The target is an HPt (histidine phosphotransfer) domain-containing protein from unclassified Elusimicrobiota, and its sequence here may be one domain of a larger chain.

Target sequence: MDIAEKVLIQPDPEIRHLVDGYLENVRRDLGAVGRGLEAGDLQKARSVGHILKGTGASFDCGEITRLGGLLEEAAKSGDVAAARDRVQELAAYVLRIEVAPS

The site is almost entirely helical. It includes the target's nonpolar or aromatic L18, Y22, I51 and F59, along with its charged D12, E14, R28 and D29. The binder is a 78-residue miniprotein with three helices.

Starting binder: NEEEEDEEIRARIKWIRELMELKRKLIEENGEDEEEIEEELEEEDEELEEDDDELPHYASRLIRIIMRLRRRRRRRRQ

Predicted structure:
């Protein structure tokens, strides 16, 4: 697999120190969603998708907002395969993120 | 394992406390309460079921409250 190009984010200085914790929480929550999807359980995908949709842009992670909304939509429609794809895309995106120097 | 899970929970709680401090600071700066913002967030979260994993939802609300408070501060400075 090619190393994906890094994604530079520049969250506002006032919240910048919270970014690493936010991304760690996202990674952990995506793991829980993935485990639920293995059991056919979409409840966590729906709730985590909603959270990501509402929070990603706050940390200059607009792709988290977009993919979070799509994850929530897949979960609402019962589409486990689509939800799995969104989780994979989110996890890959988070791995690419670097915070730009202030 | 249980030691790793306990450490992860403590780290999330510490991170949430940092959010709470930032919210408190912004409320003091703006000189306002957060009730109007809370009402806005209730509509956004209306579809969610009550859930055992409450910390992620609580953190999400704190982040959204903080960003709305920052936007209101910016409008007042304009």
């Amino acid at each position: 697999m090619d190393i994906a190009e890094k994604v530079l984010i520049q969250p506002d200085p006032e919240i910048r120190h919270l970014v690493d914790g936010y991304l760690e929480n996202v990674r952990r929550d995506l793991g829980a969603v993935g485990r639920g999807l293995e059991a056919g359980d979409l409840q966590k995908a729906r709730s985590v998708g909603h959270i990501l949709k509402g929070t990603g842009a706050s940390f200059d992670c607009g792709e988290i907002t977009r993919l979070g909304g799509l994850l929530e939509e897949a979960a609402k429609s019962g589409d486990v395969a689509a939800a799995r794809d969104r989780v994979q895309e989110l996890a890959a995106y988070v791995l690419r993120i670097e915070v730009a120097p202030s | 394992n249980e030691e790793e899970e306990d450490e992860e929970i403590r780290a999330r709680i510490k991170w949430i406390r940092e959010l709470m401090e930032l919210k408190r600071k912004l409320i003091e700066e703006n000189g306002e309460d957060e009730e109007e913002i809370e009402e806005e967030l209730e509509e956004e979260d209306e579809e969610l079921e009550e859930d055992d994993d409450e910390l992620p939802h609580y953190a999400s609300r704190l982040i959204r409250i903080i960003m709305r408070l920052r936007r209101r501060r910016r409008r007042r400075r304009q």

Every structure and binding effect described here, however plausible, is computed rather than measured. Each mutant is made from the best design so far and compared with it. Substitutions always refer to the binder.

## Proline 56

I'd call P56->A a predicted loser for binding the target. In helix 3, both proline and alanine only graze the target's D29 and I51, so the contacts do not explain the loss. Proline's rigidity may help shape this end of the helix. P56 stays.

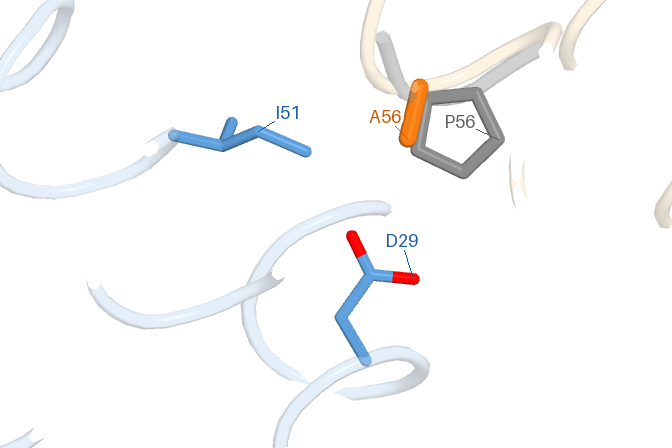
P56->A beside the target's D29 and I51, with the old side chain gray, the new one orange and target residues blue. Throughout, dashed lines are the polar contacts of just the one model drawn; the text goes by what most predictions agree on, which may be fewer bonds.

## Arginine 12

Note: R12->K is expected to weaken the complex greatly. From helix 1, arginine lies against the target's N25 and forms a salt bridge with its D29. The mutant cannot be placed reliably. Lysine keeps the charge but offers fewer hydrogen-bonding options, which may matter in this design. R12 stays.

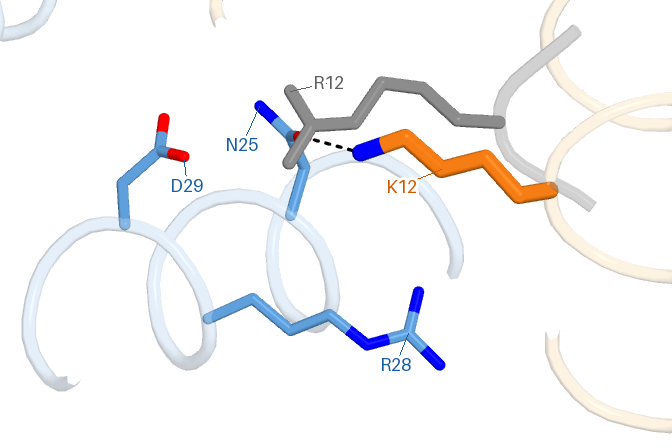
R12->K near the target's N25, R28 and D29.

## Leucine 22

With L22->V, the modelled complex seems more loosely bound. Leucine in helix 1 rests against the target's E14, whereas the shorter valine only brushes E14, I15, H17 and L18. The binder's S60 and I63 also lose contact with the target's I51 and Y22, respectively, so the cost may reflect a wider shift in this design. Leucine is kept.

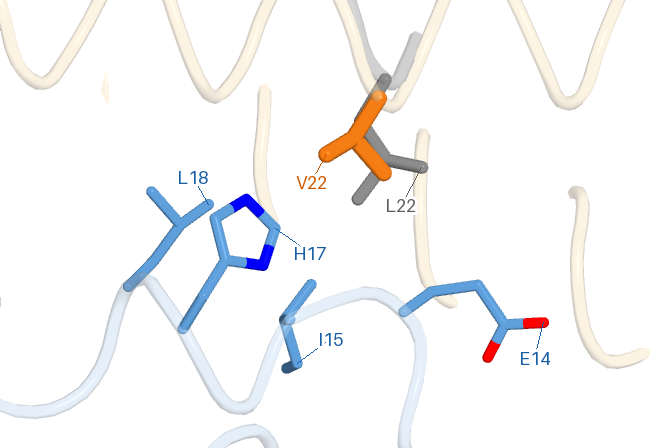
L22->V beside the target's E14, I15, H17 and L18.

## Along helix 3

On the matter of S60->A, R64->K, I65->V and R73->L together, predicted binding suffers badly. The binder's hold on the target's I51 (from position 60) and G54 (from 64) fades to a light touch. Leucine at 73 cannot keep arginine's salt bridge to the target's E14, and position 65 has no lasting contact either way. No single substitution can be blamed, and all are dropped.

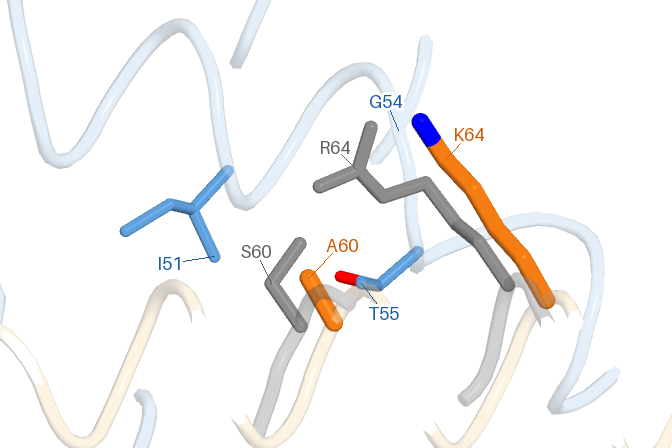
S60->A and R64->K near the target's I51, G54 and T55.

## Leucine 55

Carrying L55->V, the complex appears far less stable in prediction than the best design so far. Neither side chain in helix 3 holds the target. Yet the binder's R12 loses its salt bridge to the target's D29, while gaining a hydrogen bond to N25, and the binder's E8 moves toward the target's like-charged E24. Valine, a poorer helix former, may disturb the fold that positions them. L55 stays.

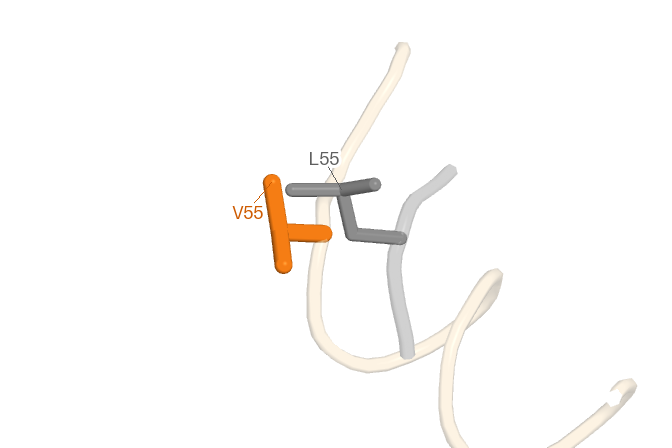
L55->V, with no target residue close enough to draw.

## Glutamate 54

I'd call E54->P a predicted winner for binding the target. Neither residue makes steady contact, but the binder's H57 gains a hydrogen bond to the target's S47. Proline is often well suited to the start of a helix and may steady helix 3 there. This mutant becomes the best design so far.

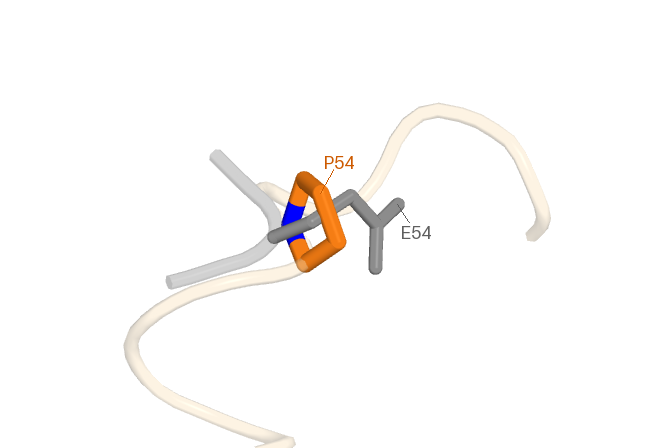
E54->P, with no target residue close enough to draw.

## Helices 1 and 2

Note: A11->S, L19->I, L22->F and D45->V together are expected to weaken the complex severely. Beforehand, the binder's A11 grazes the target's R28, its L19 and L22 meet L18 and E14, and its D45 in helix 2 hydrogen-bonds to H50. Valine's side chain cannot make that bond, but without a trustworthy model of the bound mutant, the cause remains open. None is kept.

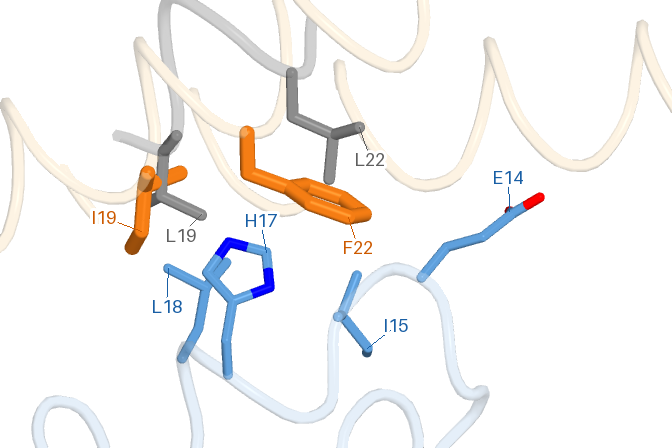
L22->F and L19->I near the target's E14, I15, H17 and L18.

## Positions 8, 12, 19 and 64

With E8->D, R12->L, L19->Q and R64->Y, the modelled complex seems much more loosely bound. The original residues contact the target's R28, N25, L18 and G54, respectively, and the mutant's placement is uncertain. Leucine at 12 cannot pair with the target's D29, and glutamine puts a polar group where leucine met L18. Either could contribute, though neither is isolated. The set is discarded.

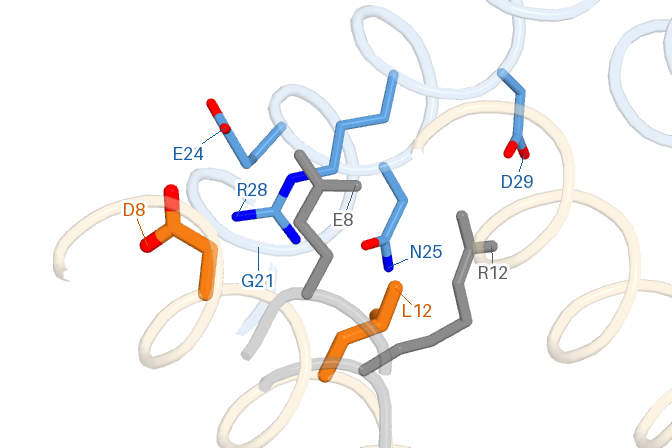
R12->L and E8->D, laid onto the earlier design's pose, near the target's G21, E24, N25, R28 and D29.

## Positions 8, 11, 15 and 76

On the matter of E8->D, A11->V, W15->F and R76->A, predicted binding improves. In helix 1, aspartate forms a salt bridge with the target's R28 where glutamate had only been resting against it, and valine fits against R28 more fully than alanine. Phenylalanine gives up tryptophan's hydrogen bond to the backbone of the target's L18, but still covers L18, G21 and Y22 and adds N25. Position 76 stays free of steady contact.

Elsewhere, the binder's R12 now hydrogen-bonds to the target's N25 and its R70 reaches I15, while its H57 loses the bond to S47. A closer fit along helix 1 is a plausible explanation, but the credit belongs to the group. All four substitutions join P54 in the best design so far.

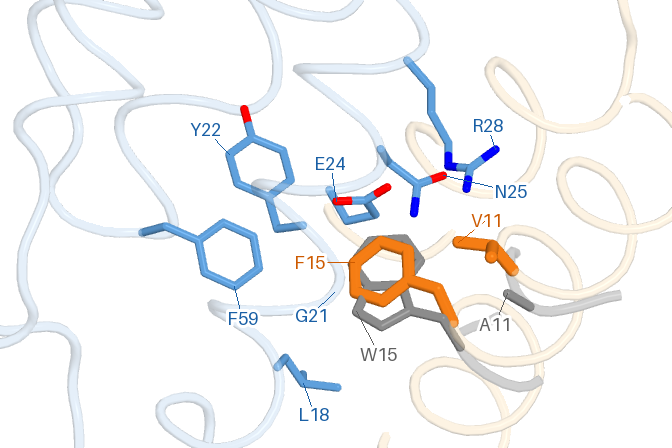
W15->F and A11->V near the target's L18, G21, Y22, E24, N25, R28 and F59.

## Positions 8, 19, 49 and 64

Carrying D8->W, L19->G, E49->L and R64->Q, the complex appears far less stable in prediction than the best design so far. No dependable bound structure emerges. Tryptophan removes the charge that pairs with the target's R28, and glycine removes the side chain that meets its L18. The binder's R64 had touched the target's G54, while its loop residue E49 had no steady partner. Their separate effects are unknown, and none is kept.

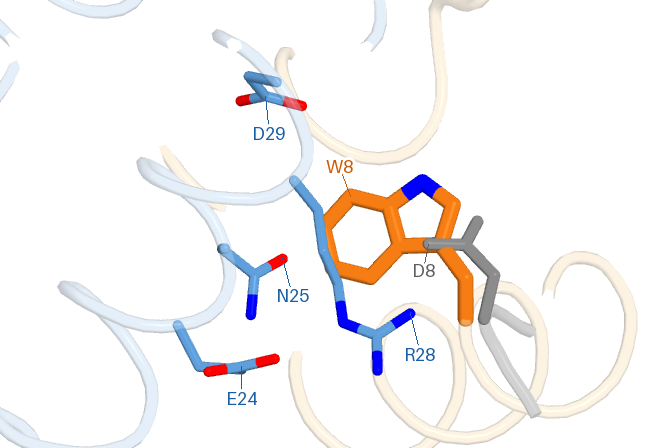
D8->W, laid onto the earlier design's pose, near the target's E24, N25, R28 and D29.

## Leucine 22 in a new background

I'd call L22->V about neutral for predicted binding this time. Valine trades leucine's contact with the target's E14 for one with L18, which it only brushed before. That nonpolar contact may compensate, even as the binder's R70 slips off the target's I15. The same substitution can evidently fare differently as its surroundings change. L22 stays.

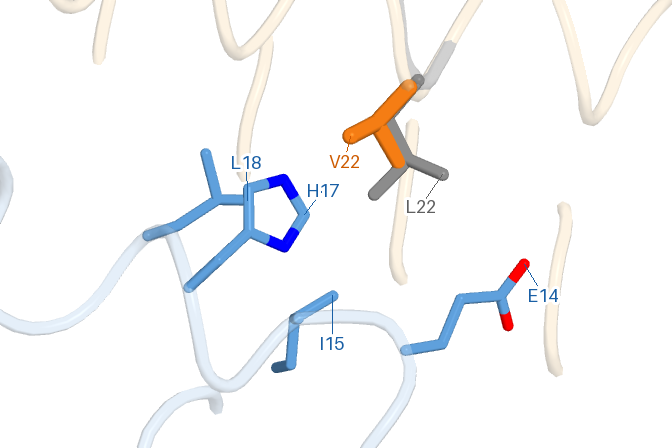
L22->V beside the target's E14, I15, H17 and L18.

## Positions 12, 50, 52 and 70

Note: R12->K, E50->N, D52->A and R70->L together are expected to weaken the complex. Here lysine keeps both the hydrogen bond to the target's N25 and the salt bridge to D29, so it can fill arginine's role in some settings. In the loop, position 50 has no steady contact and A52 just skims the target's Q43.

Leucine at 70 in helix 3 still touches the target's D12 and E14, but loses both salt bridges and the I15 contact. That is a plausible cause, though the binder's L19 and L22 also lose contacts. New salt bridges to the target's R35 do not make up the difference, and the set is dropped.

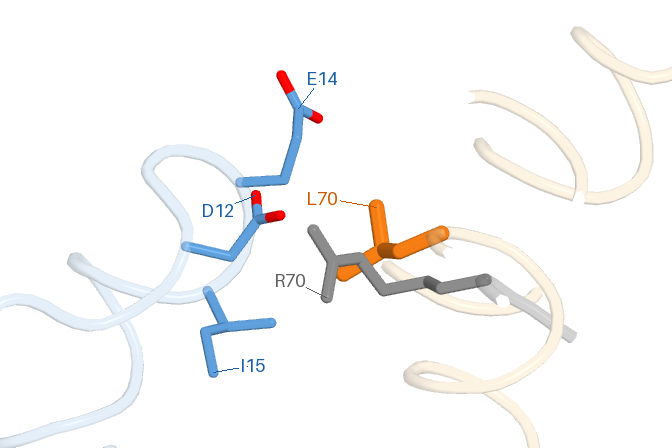
R70->L beside the target's D12, E14 and I15.

## Serine 60

With S60->A, the modelled complex seems about as tightly bound. Both small side chains sit against the target's I51, so the hydroxyl appears dispensable. Hydrogen bonding to the target's H50 shifts from the binder's E44 and D45 to its E46. This suggests that the other substitutions drove the earlier loss along helix 3, although the background differs. S60 stays.

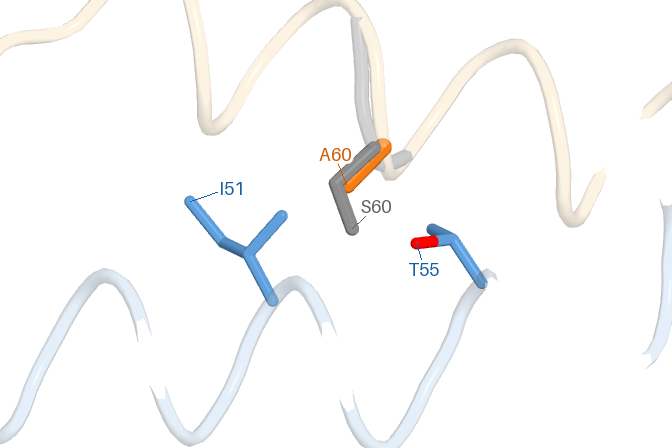
S60->A near the target's I51 and T55.

## Phenylalanine 15

On the matter of F15->I, predicted binding suffers heavily. Phenylalanine spans the target's L18, G21, Y22 and N25, while the isoleucine mutant has no convincing bound arrangement. Since tryptophan also fits this patch, it probably wants a broad, flat ring to lie over G21, which a branched side chain cannot supply. F15 stays.

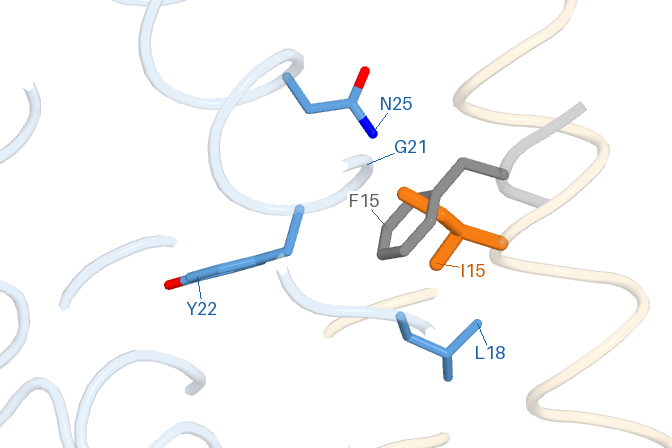
F15->I near the target's L18, G21, Y22 and N25.

## Arginine 17

Carrying R17->E, the complex appears about as stable in prediction as the best design so far. Neither residue at this helix 1 position engages the target, which probably explains why reversing the charge matters so little. It is not carried forward.

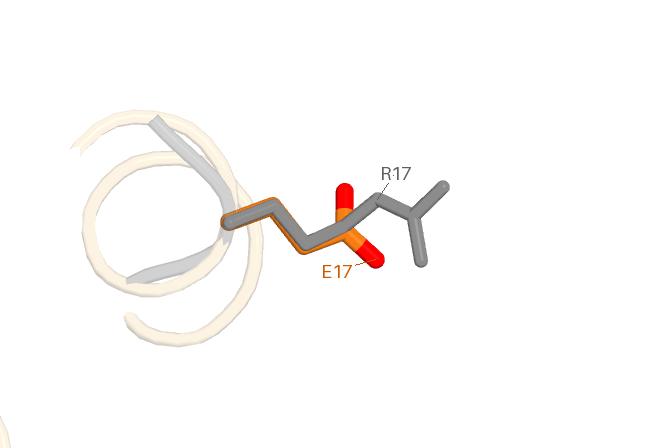
R17->E, with no target residue close enough to draw.

## Arginine 72

I'd call R72->E roughly neutral for predicted binding. This helix 3 position has no steady contact before or after. The binder gains contacts with the target's E24, R28 and R35 and loses some with H50 and I51, with little net effect. R72 stays.

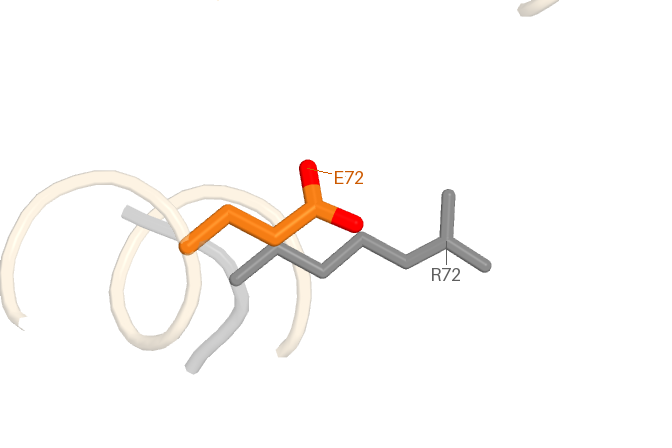
R72->E, with no target residue close enough to draw.

## What the target wants

The best design overall carries E8->D, A11->V, W15->F, E54->P and R76->A. It is predicted to bind better than the starting design, and its interface is modelled with confidence.

Final binder: NEEEEDEDIRVRIKFIRELMELKRKLIEENGEDEEEIEEELEEEDEELEEDDDPLPHYASRLIRIIMRLRRRRRRARQ

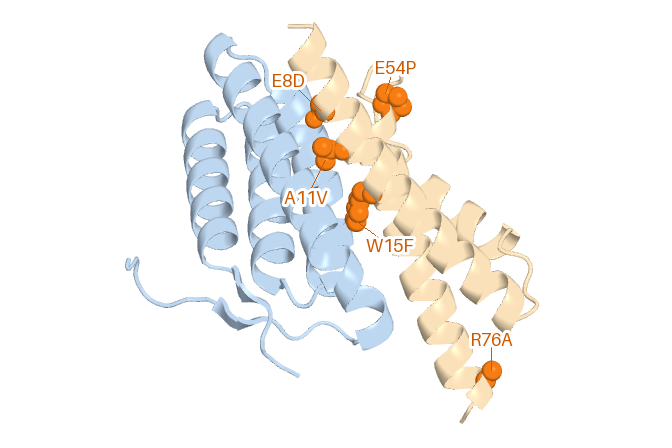
The whole final complex, with the target pale blue, the binder pale orange and side chains that differ from the start as orange spheres.

On binder helix 1, the predictions favor an aromatic ring at 15 over the target's L18, G21 and Y22, with leucines at 19 and 22 alongside. They favor arginine at 12 for the target's N25 and D29 and, as part of a group, aspartate at 8 and valine at 11 for its R28.

On binder helix 3, the favored design sets a small residue at 60 against the target's I51, the nonpolar I63 against its Y22, T55 and F59, and M67 against its S58, although 63 and 67 are never varied. The binder's R70 and R73 supply positive charge for the target's acidic D12 and E14 patch. Between these helices, the binder's D45 hydrogen-bonds to the target's H50, and its E47 pairs with R46 and K76.

The predictions also favor P54, L55 and P56 at the start of helix 3, despite their scant contact, while binder positions 17 and 72 tolerate charge reversal. They argue against isoleucine at 15, valine at 55, alanine at 56 and lysine alone at 12 and, less directly, against removing the charges at 8, 12, 70 and 73.